Fitting a nanobody to ribosomal protein uL22

A surface that mixes oily and polar side chains poses a double problem: a binder must cover the hydrocarbon without leaving buried polar groups short of partners. This site on the large ribosomal subunit protein uL22 from a Planctomycetota bacterium is such a surface, mostly helical, with leucines among amides and charged residues.

The target sequence is: MEFRAIHRYAHISASKARPAADLIRGQDANSALLLLRGHPSRGAAFFRKVLESAIANAGQNEAVDVNTLRVADARVDGGPLVHGRQRFRSGTMGRAMPIRRRTAHLAVVLAEGGAPEPGKEKGK

The starting nanobody sequence is: QLQLVESGGGLVQAGGSLRLSCTASGSTNPMGWFRQGPGKEREFVAVINWSGDRTYYVDSVKGRFTISRDNAKNTLYLQMNSLKSEDTAVYYCAALGRGNDMYAYWGKGTRVTVSS

Computed backbone of the complex, before any changes:
């Protein structure tokens, strides 16, 4: 069973968000959460909220033990440019000249894979 | 409320070794080490899951640092070998509580200074 959360049109560029996605992909959900809570980047702050939402979605199901969840996927897709703020050019066509800002879609997929994988990387 | 107390910091020469400890006042889920160097933002160093069978490290310490835990003593360790001047920082112990607690608890930190 999989549980998902997505933050579409997040006000962060894909390139700034990807390091946080790469950091958490494949980790236990709880370990990923601790990692993101201690990491000061904007990408970590965005992914922390998406991860928390995915965990909360999983917790709605009484049969799910959230402590067994793993980050099966963490994705960043480029989004459209959006208006961040506007400026006017004096003496031009009289229209606002918007400054466009990059966006990204940030997704986390948690998997309930049964028991944690025992002992494969013990002591690393 | 969960309390974390670090120890083991100090002054060490480059190339040397140091072992940090962190004792928790109760059971924890993952535990980890973070550090903040002079004039730098806090960064992730290592994290270990509650059973101790999965560990994750920042690339700059892989092969030099080893995280471990002793759940009977509620204690987290960081063995730091081949220390470099860039490892100079205040090292913080962090943990999540057991269960569905999403709140992170932090120690006050222990200072590590690596002289060149």
């Amino acid at each position: 069973m999989e549980f998902r959360a997505i933050h579409r049109y997040a006000h962060i560029s894909a390139s700034k968000a990807r390091p946080a996605a790469d950091l958490i992909r494949g980790q236990d959900a709880n370990s990923a959460l601790l990692l993101l809570r201690g990491h000061p980047s904007r990408g970590a702050a965005f992914f922390r909220k998406v991860l928390e939402s995915a965990i909360a979605n999983a917790g709605q199901n009484e049969a799910v033990d959230v402590n067994t969840l793993r980050v099966a996927d963490a994705r960043v897709d480029g989004g459209p440019l959006v208006h961040g703020r506007q400026r006017f050019r004096s003496g031009t066509m009289g229209r606002a000249m918007p400054i466009r800002r990059r966006t990204a879609h940030l997704a986390v997929v948690l998997a309930e894979g049964g028991a944690p994988e025992p002992g494969k990387e013990k002591g690393k | 409320q969960l309390q974390l107390v670090e120890s083991g910091g100090g002054l060490v020469q480059a190339g040397g070794s140091l072992r940090l400890s962190c004792t928790a006042s109760g059971s924890t889920n993952p535990m980890g080490w973070f550090r903040q160097g002079p004039g730098k933002e806090r960064e992730f160093v290592a994290v270990i899951n509650w059973s101790g069978d999965r560990t994750y490290y920042v690339d700059s310490v892989k092969g030099r640092f080893t995280i471990s835990r002793d759940n009977a003593k509620n204690t987290l360790y960081l063995q730091m070998n081949s220390l470099k001047s860039e490892d100079t920082a205040v090292y913080y112990c962090a943990a999540l509580g057991r269960g569905n607690d999403m709140y992170a608890y932090w120690g006050k930190g222990t200072r590590v200074t690596v002289s060149s």

Numbering runs sequentially along each chain and follows no antibody scheme. All structures and binding effects here are computed, and would need experiments to confirm them.

At the start, binder Pro30, Phe34 and Leu96 gather around target Leu34, while binder Phe44 and Val47 cover target Leu35. Binder Arg54 forms a salt bridge with target Asp28, and the backbone of binder Met102 hydrogen-bonds to target Arg37. Every mutation is in the binder, and each mutant is compared with the parent sequence, the best design so far.

With Pro30 to Trp and Asp53 to Tyr, predicted binding weakens sharply. Pro30 rests against target Asn30, Ser31 and Leu34, whereas Asp53 only grazes target Pro118. The mutant cannot be placed reliably on the target. Tryptophan may be too bulky so near the helix, but either mutation could be responsible.

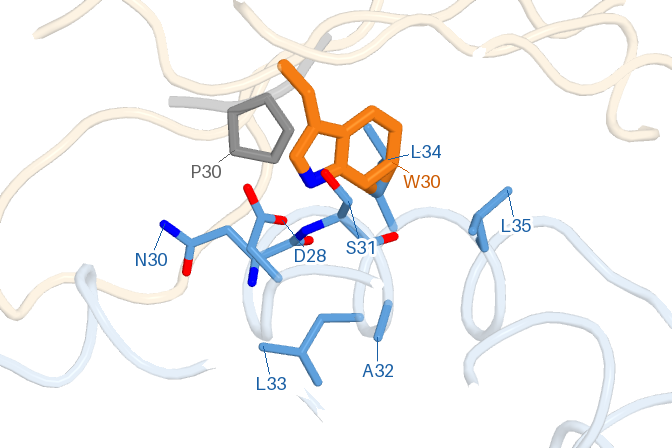
Pro30 to Trp, with the old side chain gray, the new one orange, and target residues, including Asn30, Ser31 and Leu34, blue. Here and below, any dashes link polar atoms that lie close in one sampled model; only those that persist from model to model count as bonds in the text.

The binder bearing Val47 to Thr and Leu96 to Met is predicted to stick far worse than the parent sequence. Val47 covers target Leu35, and Leu96 meets target Asn30, Leu33 and Leu34. Adding a hydroxyl at one spot and a flexible chain at the other may disturb this oily patch, though no dependable model shows how.

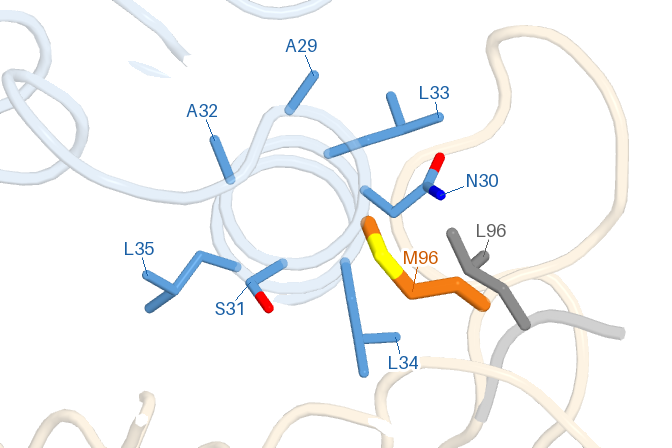
Leu96 to Met, overlaid on the parent's pose near target Asn30, Leu33 and Leu34.

Arg54 to Trp and Leu96 to Ser modify the binder, and its computed affinity falls steeply. Tryptophan cannot keep the salt bridge to target Asp28, and serine offers little surface to target Leu33 and Leu34. Either loss might matter, but the mutant's bound arrangement is uncertain.

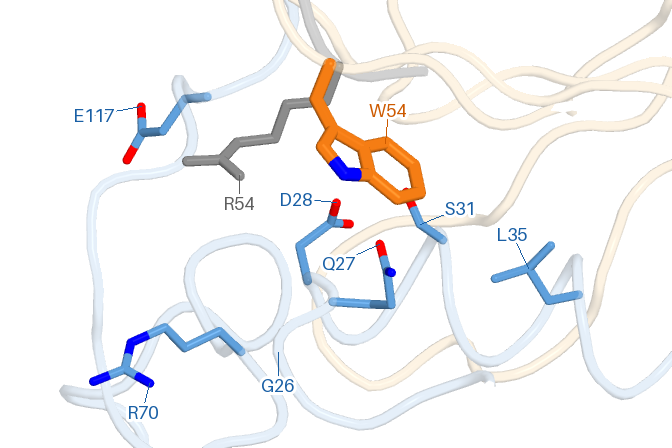
Arg54 to Trp, near target Gln27, Asp28 and Arg70.

For Asp101 to Ile, the predicted outcome is a gain of affinity. The aspartate has no stable partner, while isoleucine lies against target Asn30, although binder Met102 loses touch with target Leu33. Replacing an unpaired charge with hydrocarbon probably makes this loop easier to bury. This mutant becomes the parent sequence.

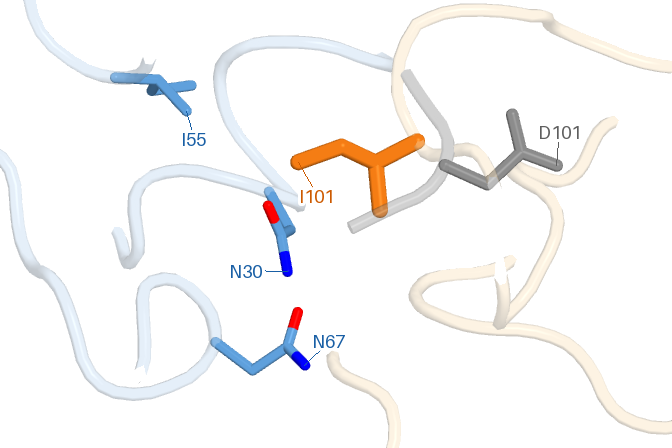
Asp101 to Ile, near target Asn30, Ile55 and Asn67.

With Pro30 to Ala and Tyr56 to Thr, modelled binding improves. Alanine keeps only target Asn30 of proline's three partners. Tyr56, which in this parent touches target Gln27 and Ser31 and hydrogen-bonds to target Asp28, gives way to a threonine that hydrogen-bonds to Gln27. Binder Phe44, Val47 and Ile101 gain contacts with target Leu23, Leu35 and Leu33, respectively, so smaller side chains may let the oily surfaces settle together. Both mutations are kept.

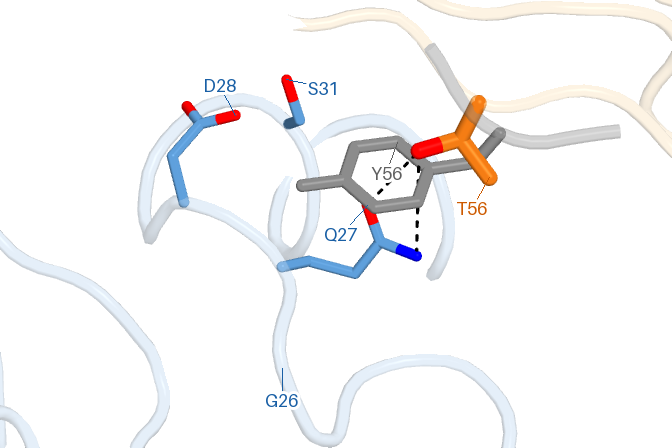
Tyr56 to Thr, near target Gln27, Asp28 and Ser31.

The binder bearing Ala95 to Met is expected to hold the target less well than the parent sequence. Both side chains merely brush target Leu34, and binder Val47 gains a contact with target Ser31. These contacts do not explain the loss.

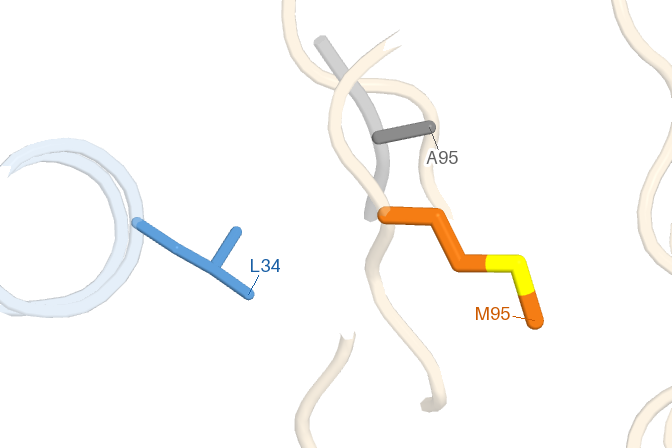
Ala95 to Met, near target Leu34.

Gly32 to Asp and Arg54 to Lys alter the binder, and its predicted affinity drops greatly. Gly32 lies just within reach of target Leu34, and Arg54 now sits near the like charge of target Arg70. No trustworthy complex emerges. Lysine preserves the positive charge, so a carboxylate forced beside leucine is a plausible cause, though it is not tested alone.

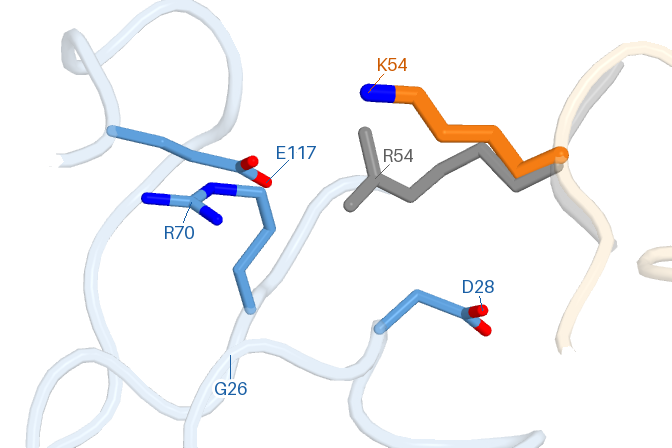
Arg54 to Lys, overlaid on the parent's pose near target Asp28 and Arg70.

For Met102 to Lys and Tyr103 to Ser, the prediction is essentially unchanged affinity. Lysine keeps the backbone hydrogen bond to target Arg37 but loses methionine's contact with target Glu52, forming no salt bridge in its place. Position 103 only skims Arg37 either way, and binder Asn49 gains a contact with target Asp28. A backbone bond can survive a change of side chain, which may explain the tolerance. The parent sequence stays.

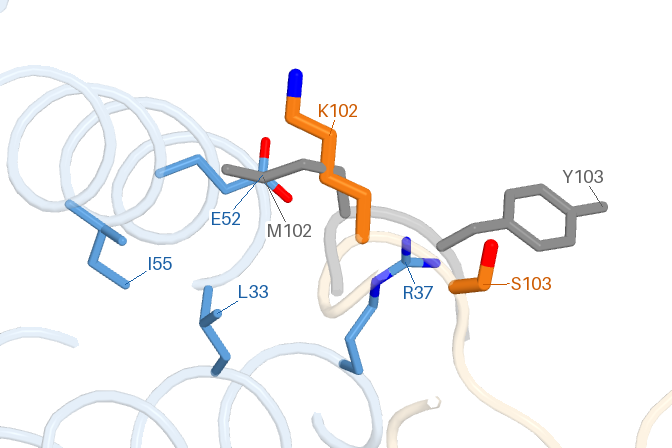
Met102 to Lys and Tyr103 to Ser, near target Arg37, Glu52 and Ile55.

With Ile101 to Phe, computed binding weakens. The ring retains isoleucine's contacts with target Leu33 and Ile55 and adds target Val66, but binder Thr56 no longer nestles against target Gln27. A larger residue may reach more partners while unsettling the fit elsewhere.

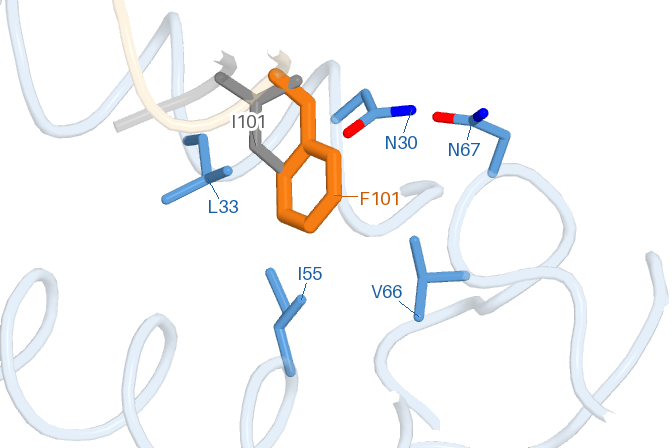
Ile101 to Phe, near target Leu33, Ile55 and Val66.

The binder bearing Thr56 to Asn and Ile101 to Tyr is predicted to bind less tightly than the parent sequence. Asparagine still touches target Gln27 but lacks threonine's hydrogen bond, and tyrosine keeps target Ile55 while losing target Leu33. Both changes could contribute.

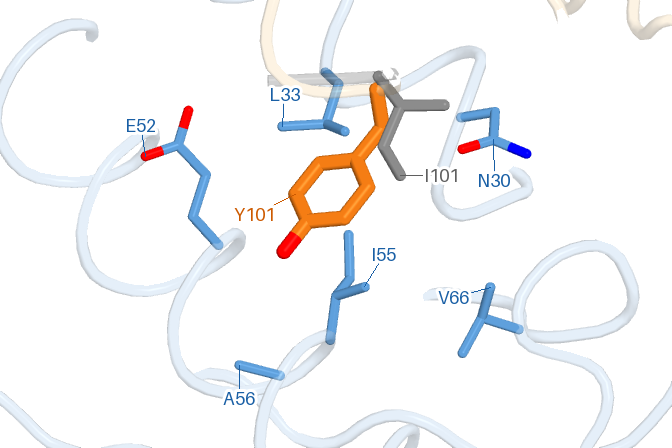
Ile101 to Tyr, near target Leu33, Glu52 and Ile55.

The binder is modified by Ala104 to Trp, and its modelled affinity falls. Alanine already sits against target Arg37, and tryptophan finds no additional partner. Aromatic rings often stack well on arginine, and the contacts leave this loss unexplained.

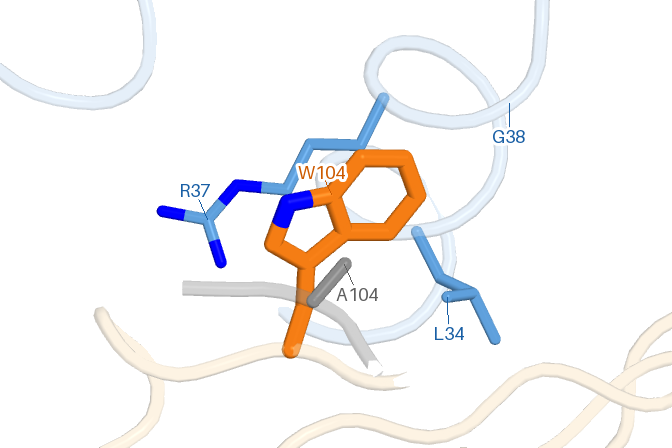
Ala104 to Trp, near target Leu34, Arg37 and Gly38.

For Arg54 to His and Ile101 to Leu, the predicted result is a loss of affinity. Histidine trades the proximity to target Arg70 for a contact with target Gln27, while leucine meets target Asn30 instead of Leu33 and Ile55. Leucine and isoleucine differ only in branching, so shape may matter at 101, although the accompanying histidine prevents a firm conclusion.

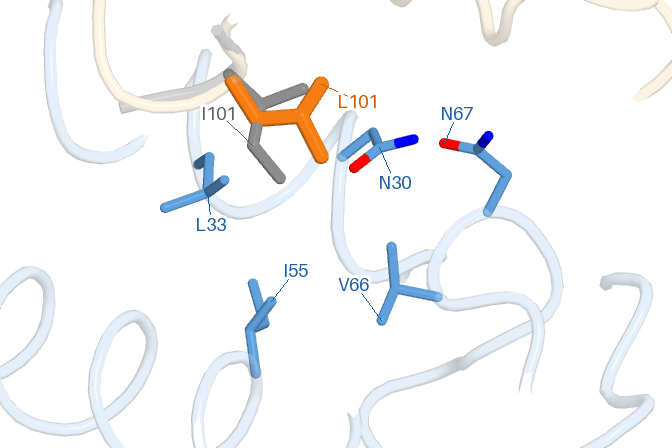
Ile101 to Leu, near target Asn30, Leu33 and Ile55.

With Leu96 to Asn and Met102 to Leu, predicted binding strengthens. Asparagine keeps target Asn30 and Leu34 but releases Leu33. Leu102 preserves the backbone bond to target Arg37 and the contact with target Glu52, and adds target Ile55. Binder Phe44 gains a backbone-to-backbone hydrogen bond with target Gly38, while a few contacts lapse, including the bond from binder Asn29 to target Asn67. The interface seems to reseat, and neither mutation can be credited alone. Both pass into the parent sequence.

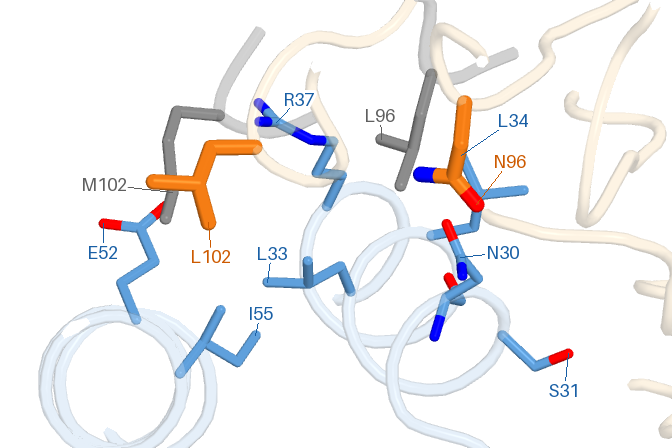
Leu96 to Asn and Met102 to Leu, near target Asn30, Leu34, Arg37 and Ile55.

The binder bearing Ala30 to Thr and Met31 to Phe is computed to stick worse than the parent sequence. Threonine keeps alanine's partners, adds hydrogen bonds to target Ser31 and reaches target Leu34, which binder Val47 loses. Position 31 hardly meets the target in either form. New hydrogen bonds need not help, perhaps because they replace bonds to water.

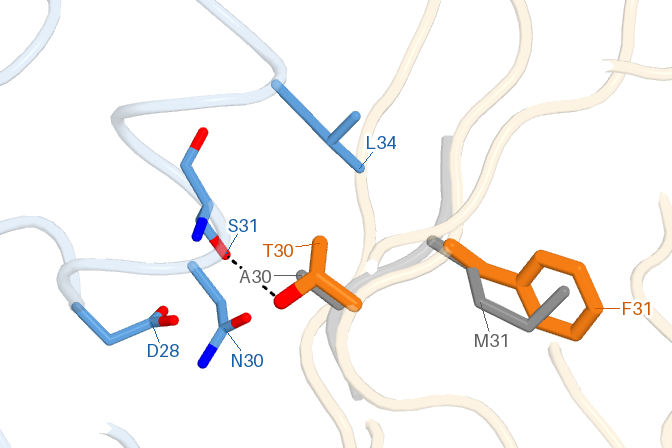
Ala30 to Thr and Met31 to Phe, near target Asn30, Ser31 and Leu34.

Asn29 to His and Thr56 to Tyr change the binder, and its expected affinity declines. Histidine touches target Asn30 and Asn67 but loses the hydrogen bond to the former. Tyrosine lies on target Leu23 and Leu35, and both it and binder Arg54 lack the parent's bonds to target Gln27. These losses may outweigh a new bond from binder Asn96 to target Arg37.

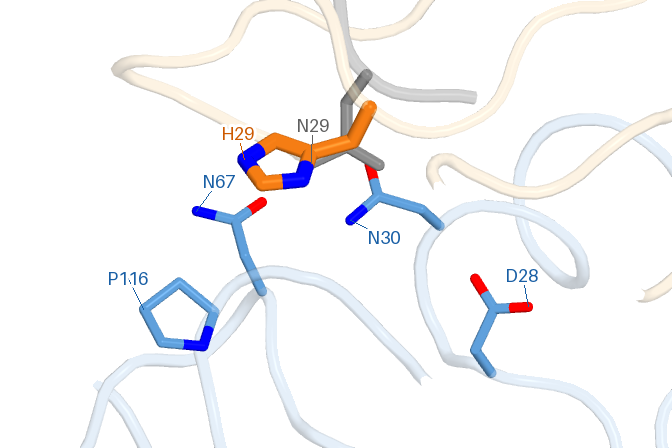
Asn29 to His, near target Asn30 and Asn67.

For Tyr103 to Arg, the predicted outcome is about the same affinity. Tyrosine only grazes target Arg37, and arginine finds no lasting partner, suggesting that this side chain contributes little. The mutation is not kept.

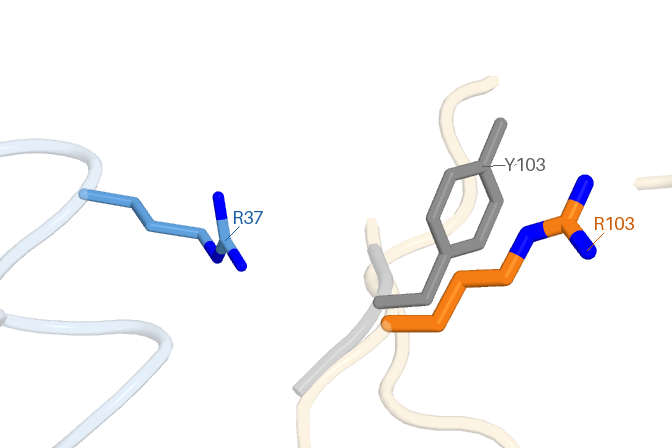
Tyr103 to Arg, near target Arg37.

With Thr56 to Tyr and Gly99 to Asp, modelled binding weakens greatly. Tyrosine again covers target Leu23 and Leu35, and both hydrogen bonds to target Gln27 disappear, although binder Arg54 now bonds to the backbone of target Gly26 and binder Asn29 to target Asn67. Position 99 has no stable target contact before or after, so any cost there is probably indirect, perhaps through loop shape or charge.

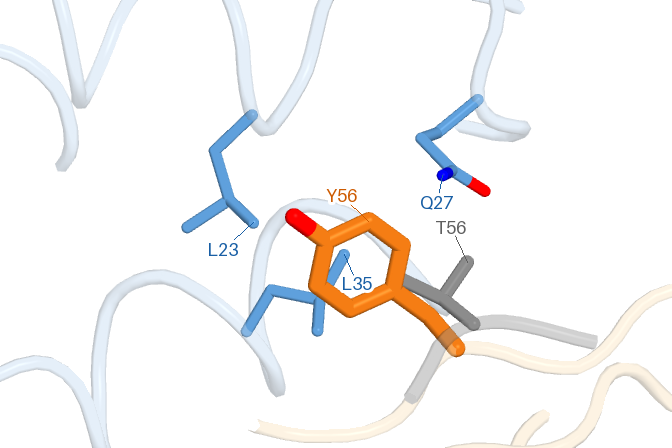
Thr56 to Tyr, near target Leu23, Gln27 and Leu35.

The best design overall carries Pro30 to Ala, Tyr56 to Thr, Leu96 to Asn, Asp101 to Ile and Met102 to Leu. It is predicted to bind far better than the start, with a confidently modelled interface.

Its sequence is: QLQLVESGGGLVQAGGSLRLSCTASGSTNAMGWFRQGPGKEREFVAVINWSGDRTTYVDSVKGRFTISRDNAKNTLYLQMNSLKSEDTAVYYCAANGRGNILYAYWGKGTRVTVSS

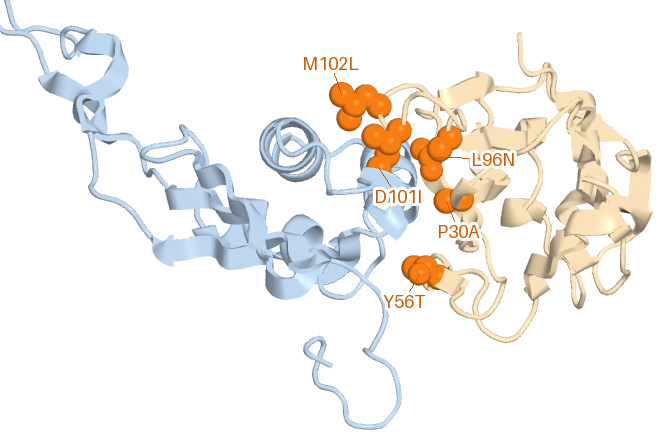
The final complex, with the target pale blue, the binder pale orange and the side chains that differ from the start as orange spheres.

The predictions favor a binder that covers this target's oily patch with closely fitting side chains. Binder Phe34, Phe44 and Val47 together cover target Leu23, Leu34 and Leu35. Position 101 does best with isoleucine, which in the final model reaches target Ala29, Asn30, Leu33, Ile55 and Val66. Leucine at 102, also against target Ile55, is favored together with a compact, polar asparagine at 96.

Around that patch, the models favor hydrogen bonds from binder Asn29 to target Asn30, from binder Arg54 and Thr56 to target Gln27, and from the binder backbone at 44 and 102 to target Gly38 and Arg37. Small residues suit binder positions 30, 32, 95 and 104, while 103 tolerates change. The predictions argue against added bulk at 95 or 104 and against aspartate or aromatic rings at 101. Less firmly, since the mutations come in pairs, they also disfavor tryptophan at 30, tyrosine at 56 and aspartate in place of either Gly32 or Gly99.